The starting design was a nanobody against FeoA, an iron transport protein from Endozoicomonas. It sat across a helix and a neighboring strand of the target.

Target sequence: MTVTLGDLQTGEKAQVSAFKKAGSAYRRKLLAMGLTPGTCFTVCRVAPLGDPIQLQVRGFQLSLRRHEAAAVEVTRL

Starting nanobody: QLQLVESGGGLVQAGGSMRLSCAASRNTDDLVIGWHRQAPGKQRELVAKILDSITAYADSVKGRFTISRDNTKNTVYLQMNSLKVEDTAVYYCAAGVDYFTFDYWGQGTQVTVSS

This is the structural model for those sequences.
């Protein structure tokens, strides 16, 4: 069973492991914004409607939409 | 070749607001657009970046600055609220294709926040 970034709750820490092949449309953009395999991050906030999701990564807070987050496979830390 | 032109800088009182514009010579939907700033005697720092709907902010400006884009005008904006004296800097718009590099730079616009 694969955990995605979209499955995480506020306060959870995780590491990017891969991108789902079905979500390949978002892969280039997520890589370009710094979500590369092996990157560790913390979920800072999930908005009340579940979108957007705010992360702390590489010294920045990054905001993603839920469908983008669902394309990112992660390992909980 | 891409040209970037910043505008909207100037003098503002602490606590005030200001909106910077970065006009691009062509469509930049496929590029990371970043706002950087450089205060006197300090290193240039990235404060915000955008690619498509994905945004990122440095901790020093989160909650106060908002980056946005208007693709019909090839323009990216930086809305700066609750300005502090330490936000005083030359602000540069930059564009690149990946996380680590910005290949195109504007000339910069001065923002001065007075107490």

Numbering is sequential along each chain, not by antibody convention. CDR2 supplied most of the interface: binder Thr55 and Tyr57 paired backbones with target Ser63 and Gln61, while binder Lys49, Leu51 and Ile54 gathered around the helix's Met33. CDR1 and CDR3 met the same helix. All structures and effects on binding were computed with a model, not measured. Each variant was made from, and compared with, the best design so far, the incumbent.

The first replacement, A56G, removed a CDR2 methyl group that rested against target Phe60 and Leu62. Predicted binding was greatly improved, and the variant became the incumbent. Gly56 only grazed the target, while binder Lys49 gained contact with target Phe60. Losing the methyl probably let the surrounding residues settle more comfortably.

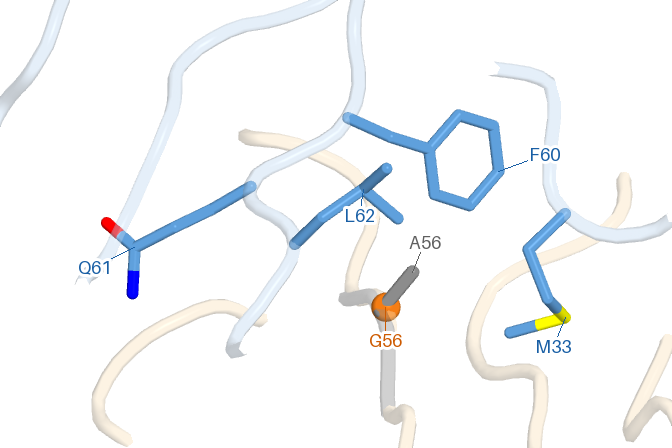
A56G, with the old side chain in gray, the new residue in orange and target Met33, Phe60, Gln61 and Leu62 in blue. Each close-up shows one of several predicted models, with close polar atoms joined by dashes; the description keeps to bonds found in a majority of the models.

In CDR3, D98S and Y99V replaced an aspartate touching target Ala32 and a tyrosine lying on target Met33 and Gly34. The pair ranked higher and was kept. Val99 retained a backbone hydrogen bond to target Ala32, and binder Phe100 reached target Gly34 and Thr36, perhaps using space the tyrosine had vacated.

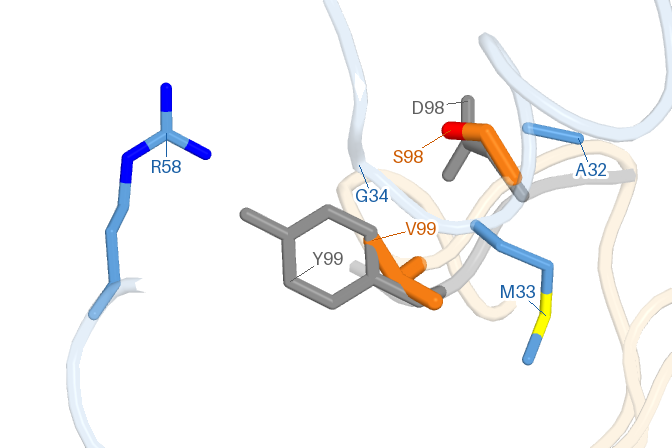
D98S and Y99V beside target Ala32, Met33, Gly34 and Arg58.

L51Y enlarged a leucine seated on target Lys29 and Met33, and S98M lengthened the serine against target Ala32. The modelled interface deteriorated sharply. Although Tyr51 hydrogen-bonded to target Arg28, Met98 made little contact and binder Phe100 lost its hold. The added bulk may have displaced CDR3.

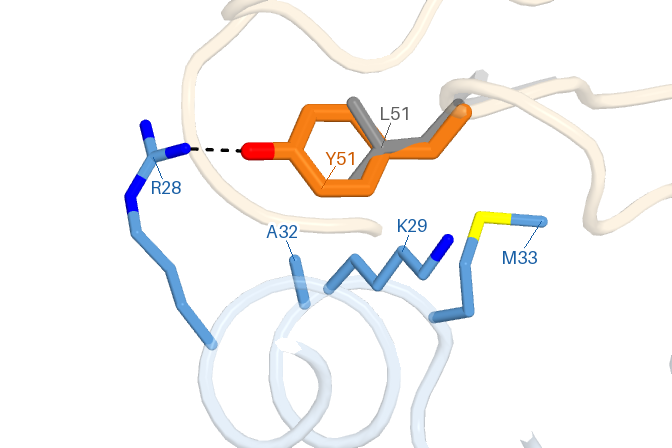
L51Y with target Arg28, Lys29, Ala32 and Met33.

V32Q, K49V and L51E changed three side chains that touched target Met33, including the lysine that hydrogen-bonded to its backbone. This variant ranked far lower and could not be placed reliably on the target. Polar groups and a shortened residue 49 plausibly dismantled the methionine's nonpolar surroundings.

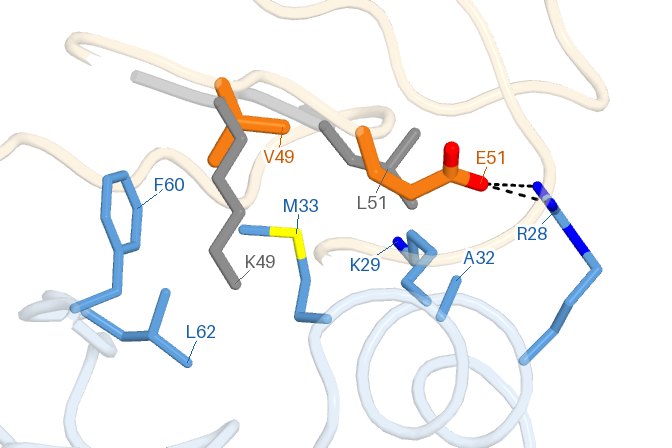
L51E and K49V near target Lys29, Met33 and Phe60.

G56A restored the methyl where glycine skimmed the target strand, and Y57F removed the hydroxyl from a residue backbone-paired with target Gln61. Predicted binding was reduced. The pairing survived, and Ala56 again pressed on target Phe60 and Leu62. Given the first variant, alanine was the likelier cause.

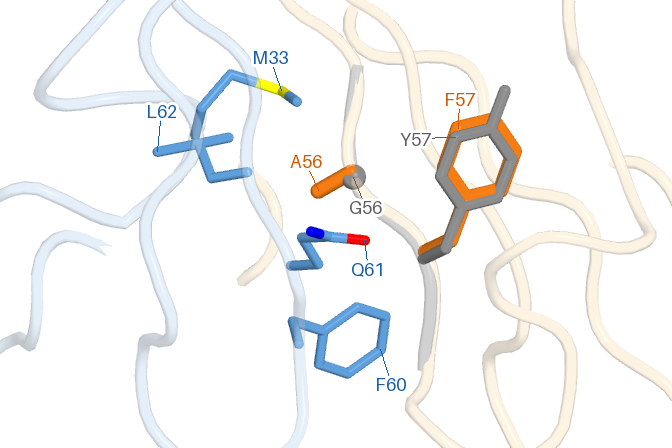
G56A and Y57F alongside target Phe60, Gln61 and Leu62.

K49Y alone exchanged the lysine that lay across target Met33 and Phe60 and bonded to the Met33 backbone. It was predicted to be strongly deleterious. Tyr49 touched both residues and target Leu62 but lacked the hydrogen bond, suggesting that a rigid ring could not substitute for a flexible chain ending in an amine.

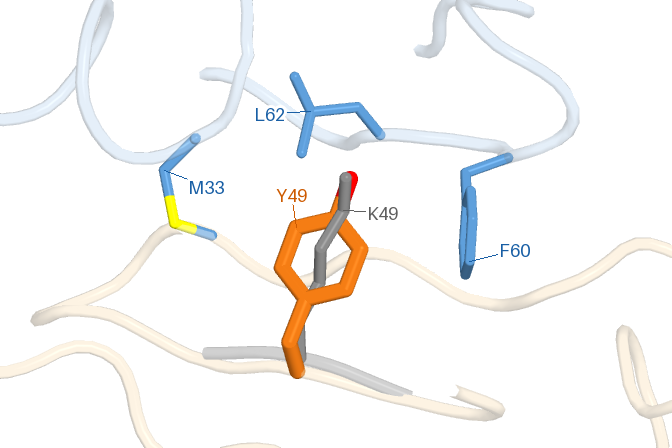
K49Y among target Met33, Phe60 and Leu62.

V97P, S98T and V99D altered a CDR3 stretch that brushed target Arg28 and leaned on Ala32 and Met33. The modelled interface improved, and all three entered the incumbent. Their contacts were essentially unchanged and some were lost elsewhere, leaving the gain unexplained. Proline may have stiffened the loop, or aspartate may have suited the basic helix.

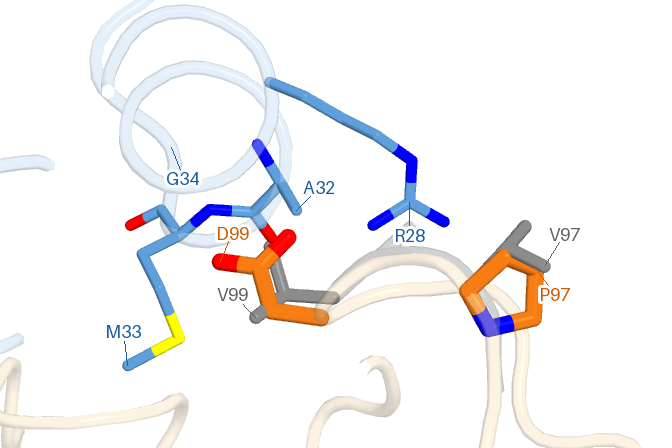
V99D and V97P with target Arg28, Ala32, Met33 and Gly34.

D30Y and Y57F changed residues that made backbone hydrogen bonds with target Arg28 and Gln61, respectively. The combination was computed to be favorable and was carried forward. Both bonds persisted, and binder Asp59 regained a backbone bond with target Gly59. Neither new ring added packing, so the benefit may have been indirect.

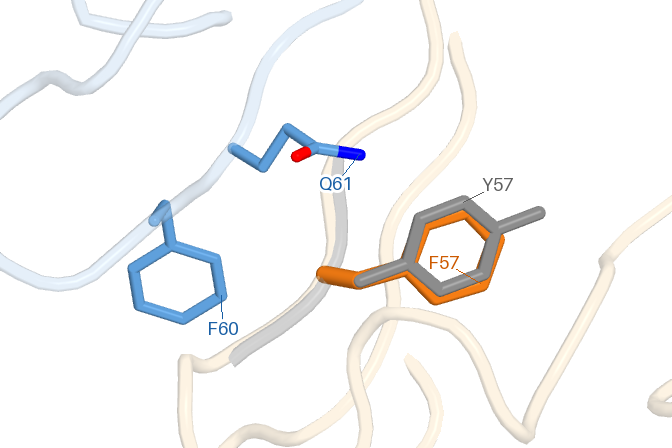
Y57F next to target Phe60 and Gln61.

K49R kept the positive charge of the lysine spanning target Met33 and Phe60. Predicted binding was greatly reduced. Arg49 made the same contacts, hydrogen bond included, so these did not explain the loss. Its broader guanidinium group possibly fitted poorly in the available space.

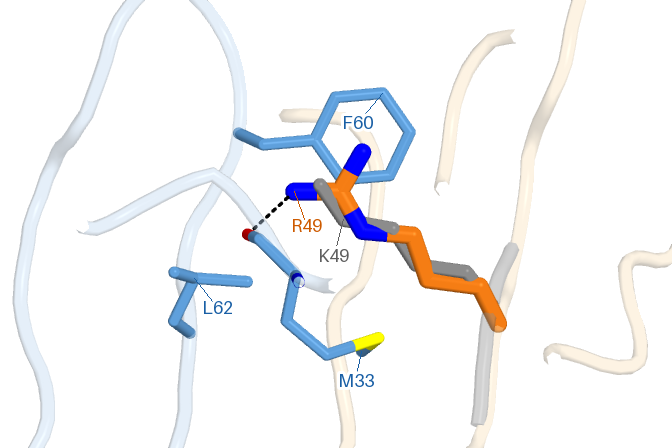
K49R with target Met33, Phe60 and Leu62.

G56A and D99Y returned two starting residues, replacing the glycine beside target Phe60 and the aspartate on target Ala32 and Met33. The variant ranked far below the incumbent. Ala56 met target Phe60 and Leu62, and Tyr99 covered target Met33 and Gly34. Renewed crowding at binder position 56 probably contributed, perhaps compounded by the lost charge.

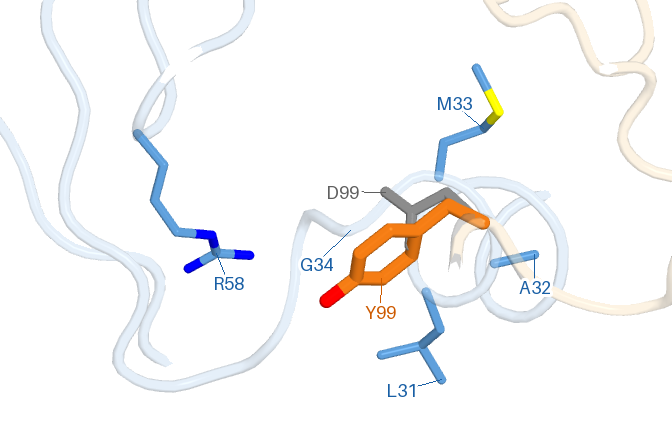
D99Y near target Ala32, Met33, Gly34 and Arg58.

I54E replaced an isoleucine nestled among target Lys29, Leu30, Met33, Leu64 and Glu68, while G56Y added a ring where glycine lay by the strand. Together they were computed to be highly unfavorable. No dependable pose emerged. Either an acid in a largely nonpolar pocket near target Glu68 or bulk against the strand could have been responsible.

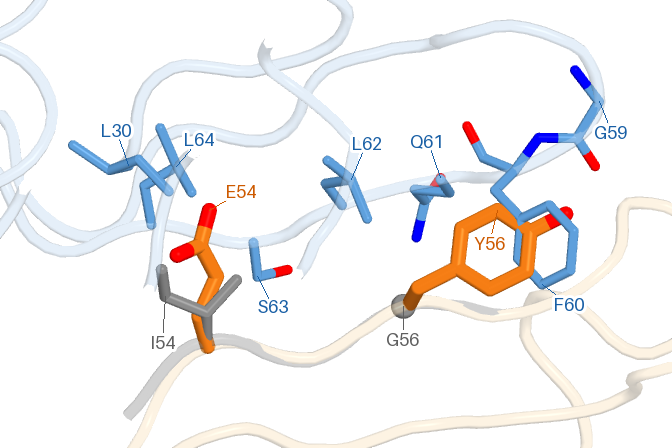
I54E and G56Y laid onto the earlier design's pose, with target Leu30, Phe60, Leu62 and Leu64.

F57T changed the backbone partner of target Gln61, and P97L replaced a proline in glancing contact with target Arg28 and Ala32. Predicted binding was essentially unchanged, and the incumbent stayed. Thr57 preserved the pairing, consistent with a mainly backbone role. Leu97 gained a backbone hydrogen bond to target Arg28, perhaps offset by packing lost elsewhere.

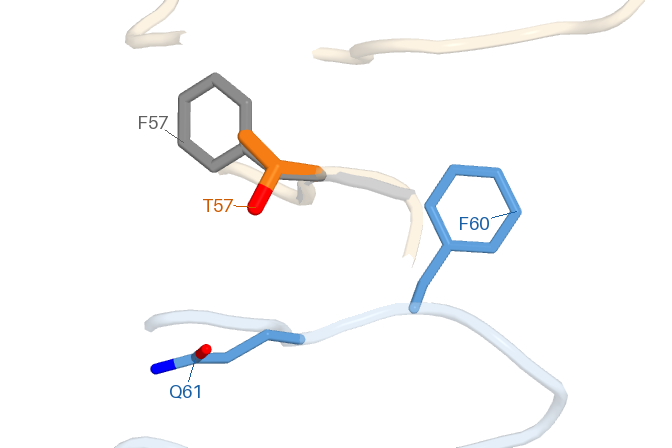
F57T beside target Phe60 and Gln61.

Y30L altered the residue with a backbone bond to target Arg28, and L51G removed the side chain covering target Lys29 and Met33. The modelled interface deteriorated severely, leaving the pose uncertain. Stripping nonpolar cover from the helix seemed the likelier cause, although the replacements were not tested separately.

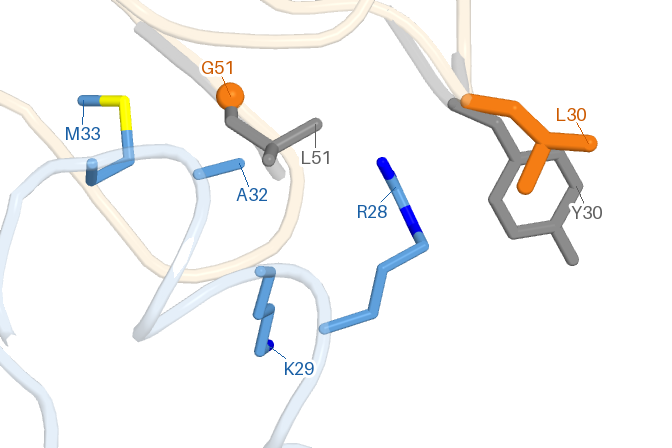
L51G and Y30L superimposed on the earlier design's pose, with target Arg28, Lys29, Ala32 and Met33.

D99K reversed the charge of the aspartate resting on target Ala32 and Met33. It was predicted to be deleterious. Lys99 kept the backbone bond but shifted its packing to target Gly34. A positive charge may have been less welcome near a helix bearing Arg28 and Lys29.

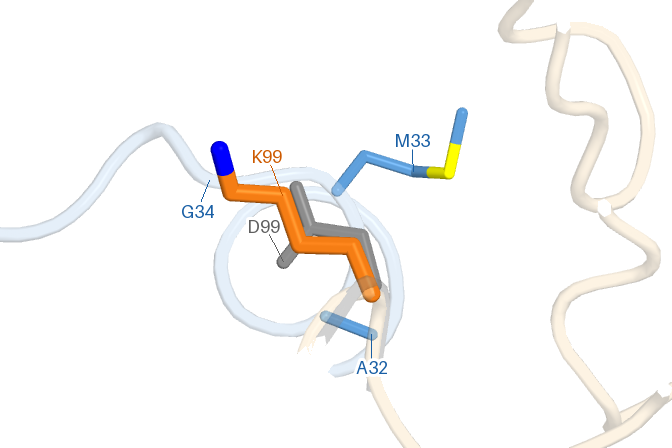
D99K with target Ala32, Met33 and Gly34.

G56A, at the glycine facing the strand, was next combined with D99P, at the aspartate backbone-bonded to target Ala32. The pair ranked much lower. Ala56 again contacted target Phe60 and Leu62, while Pro99, which has no amide hydrogen, lost the backbone bond. Binder Lys49 also lost its bond to target Met33, so crowding and missing hydrogen bonds probably acted together.

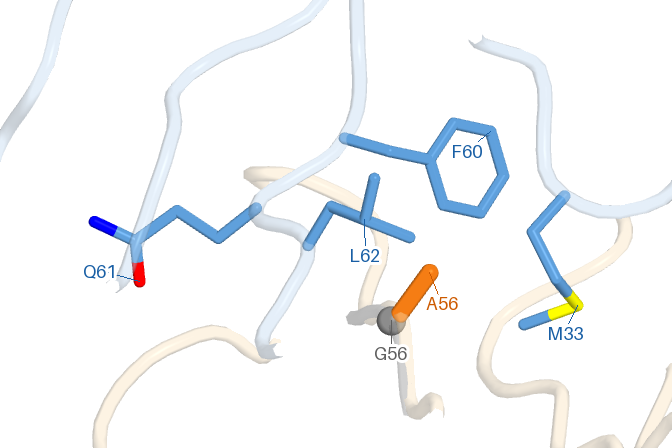
G56A against target Met33, Phe60, Gln61 and Leu62.

I54M exchanged the isoleucine lodged between the target's helix and strand, and F57L changed the residue paired with target Gln61. The variant was predicted to be neutral and was not adopted. Met54 filled much the same pocket and Leu57 kept the pairing, though binder Ser53 lost contact with target Arg65 and Glu68. The pocket apparently accepted another nonpolar side chain of similar size.

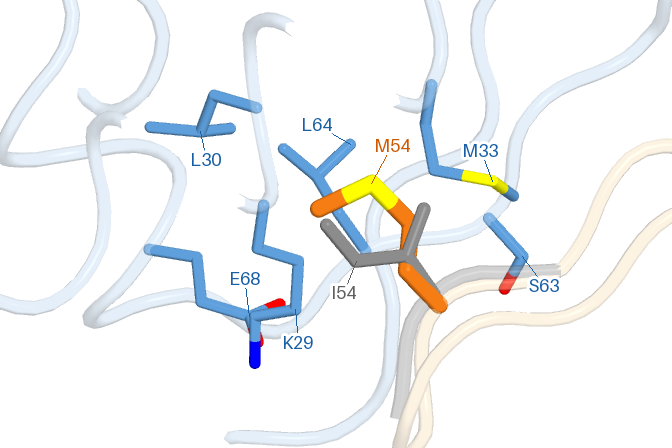
I54M among target Lys29, Leu30, Met33, Leu64 and Glu68.

I50Q and G56Q put glutamine in place of an isoleucine that scarcely reached target Met33 and the glycine along the strand. Predicted binding was sharply reduced, and no reliable placement was found. Bulk at binder position 56 could explain this, as could disturbance of CDR2 on losing Ile50.

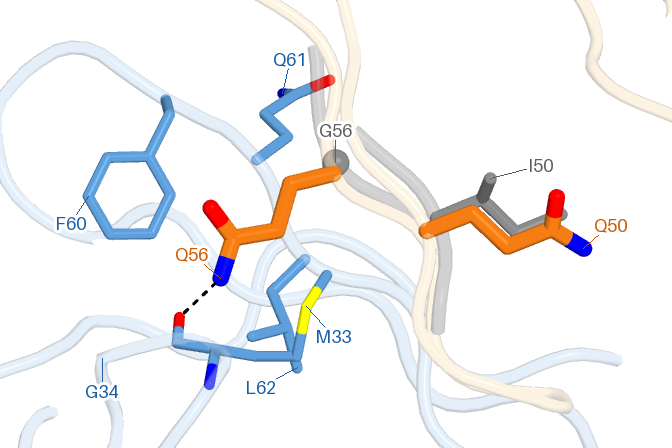
G56Q and I50Q near target Met33, Phe60 and Leu62.

The best design overall carried D30Y, A56G, Y57F, V97P, D98T and Y99D. It ranked far higher than the start, and its interface was predicted with confidence.

Final nanobody: QLQLVESGGGLVQAGGSMRLSCAASRNTDYLVIGWHRQAPGKQRELVAKILDSITGFADSVKGRFTISRDNTKNTVYLQMNSLKVEDTAVYYCAAGPTDFTFDYWGQGTQVTVSS

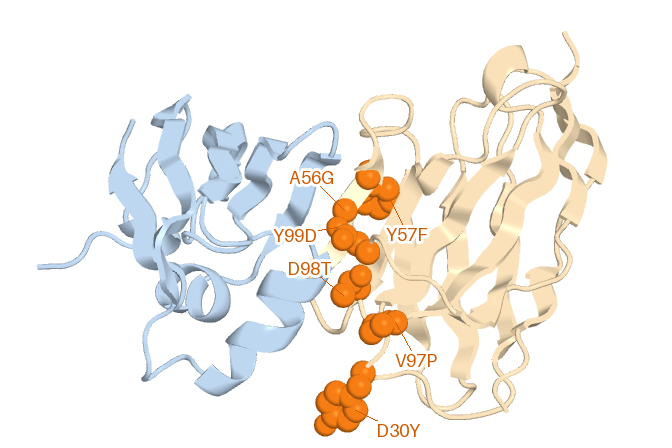
The final complex, with the target in pale blue, the binder in pale orange and side chains that differ from the start as orange spheres.

The predictions favored a binder that paired its backbone with target Gln61 and Ser63 while enclosing target Met33. On the binder, that meant glycine at 56, lysine specifically at 49, and aliphatic side chains at 32, 51 and 54, with leucine at 51 and isoleucine or methionine at 54. Position 57 accepted varied side chains while its backbone stayed paired. The highest-ranked designs had aspartate at 99, its backbone bonded to target Ala32. The predictions argued against any side chain at 56, tyrosine or arginine at 49, and lysine at 99. With less certainty, because the replacements came in combinations, they also disfavored proline at 99, enlarging or removing Leu51, and polar substitutes for the aliphatic residues around target Met33.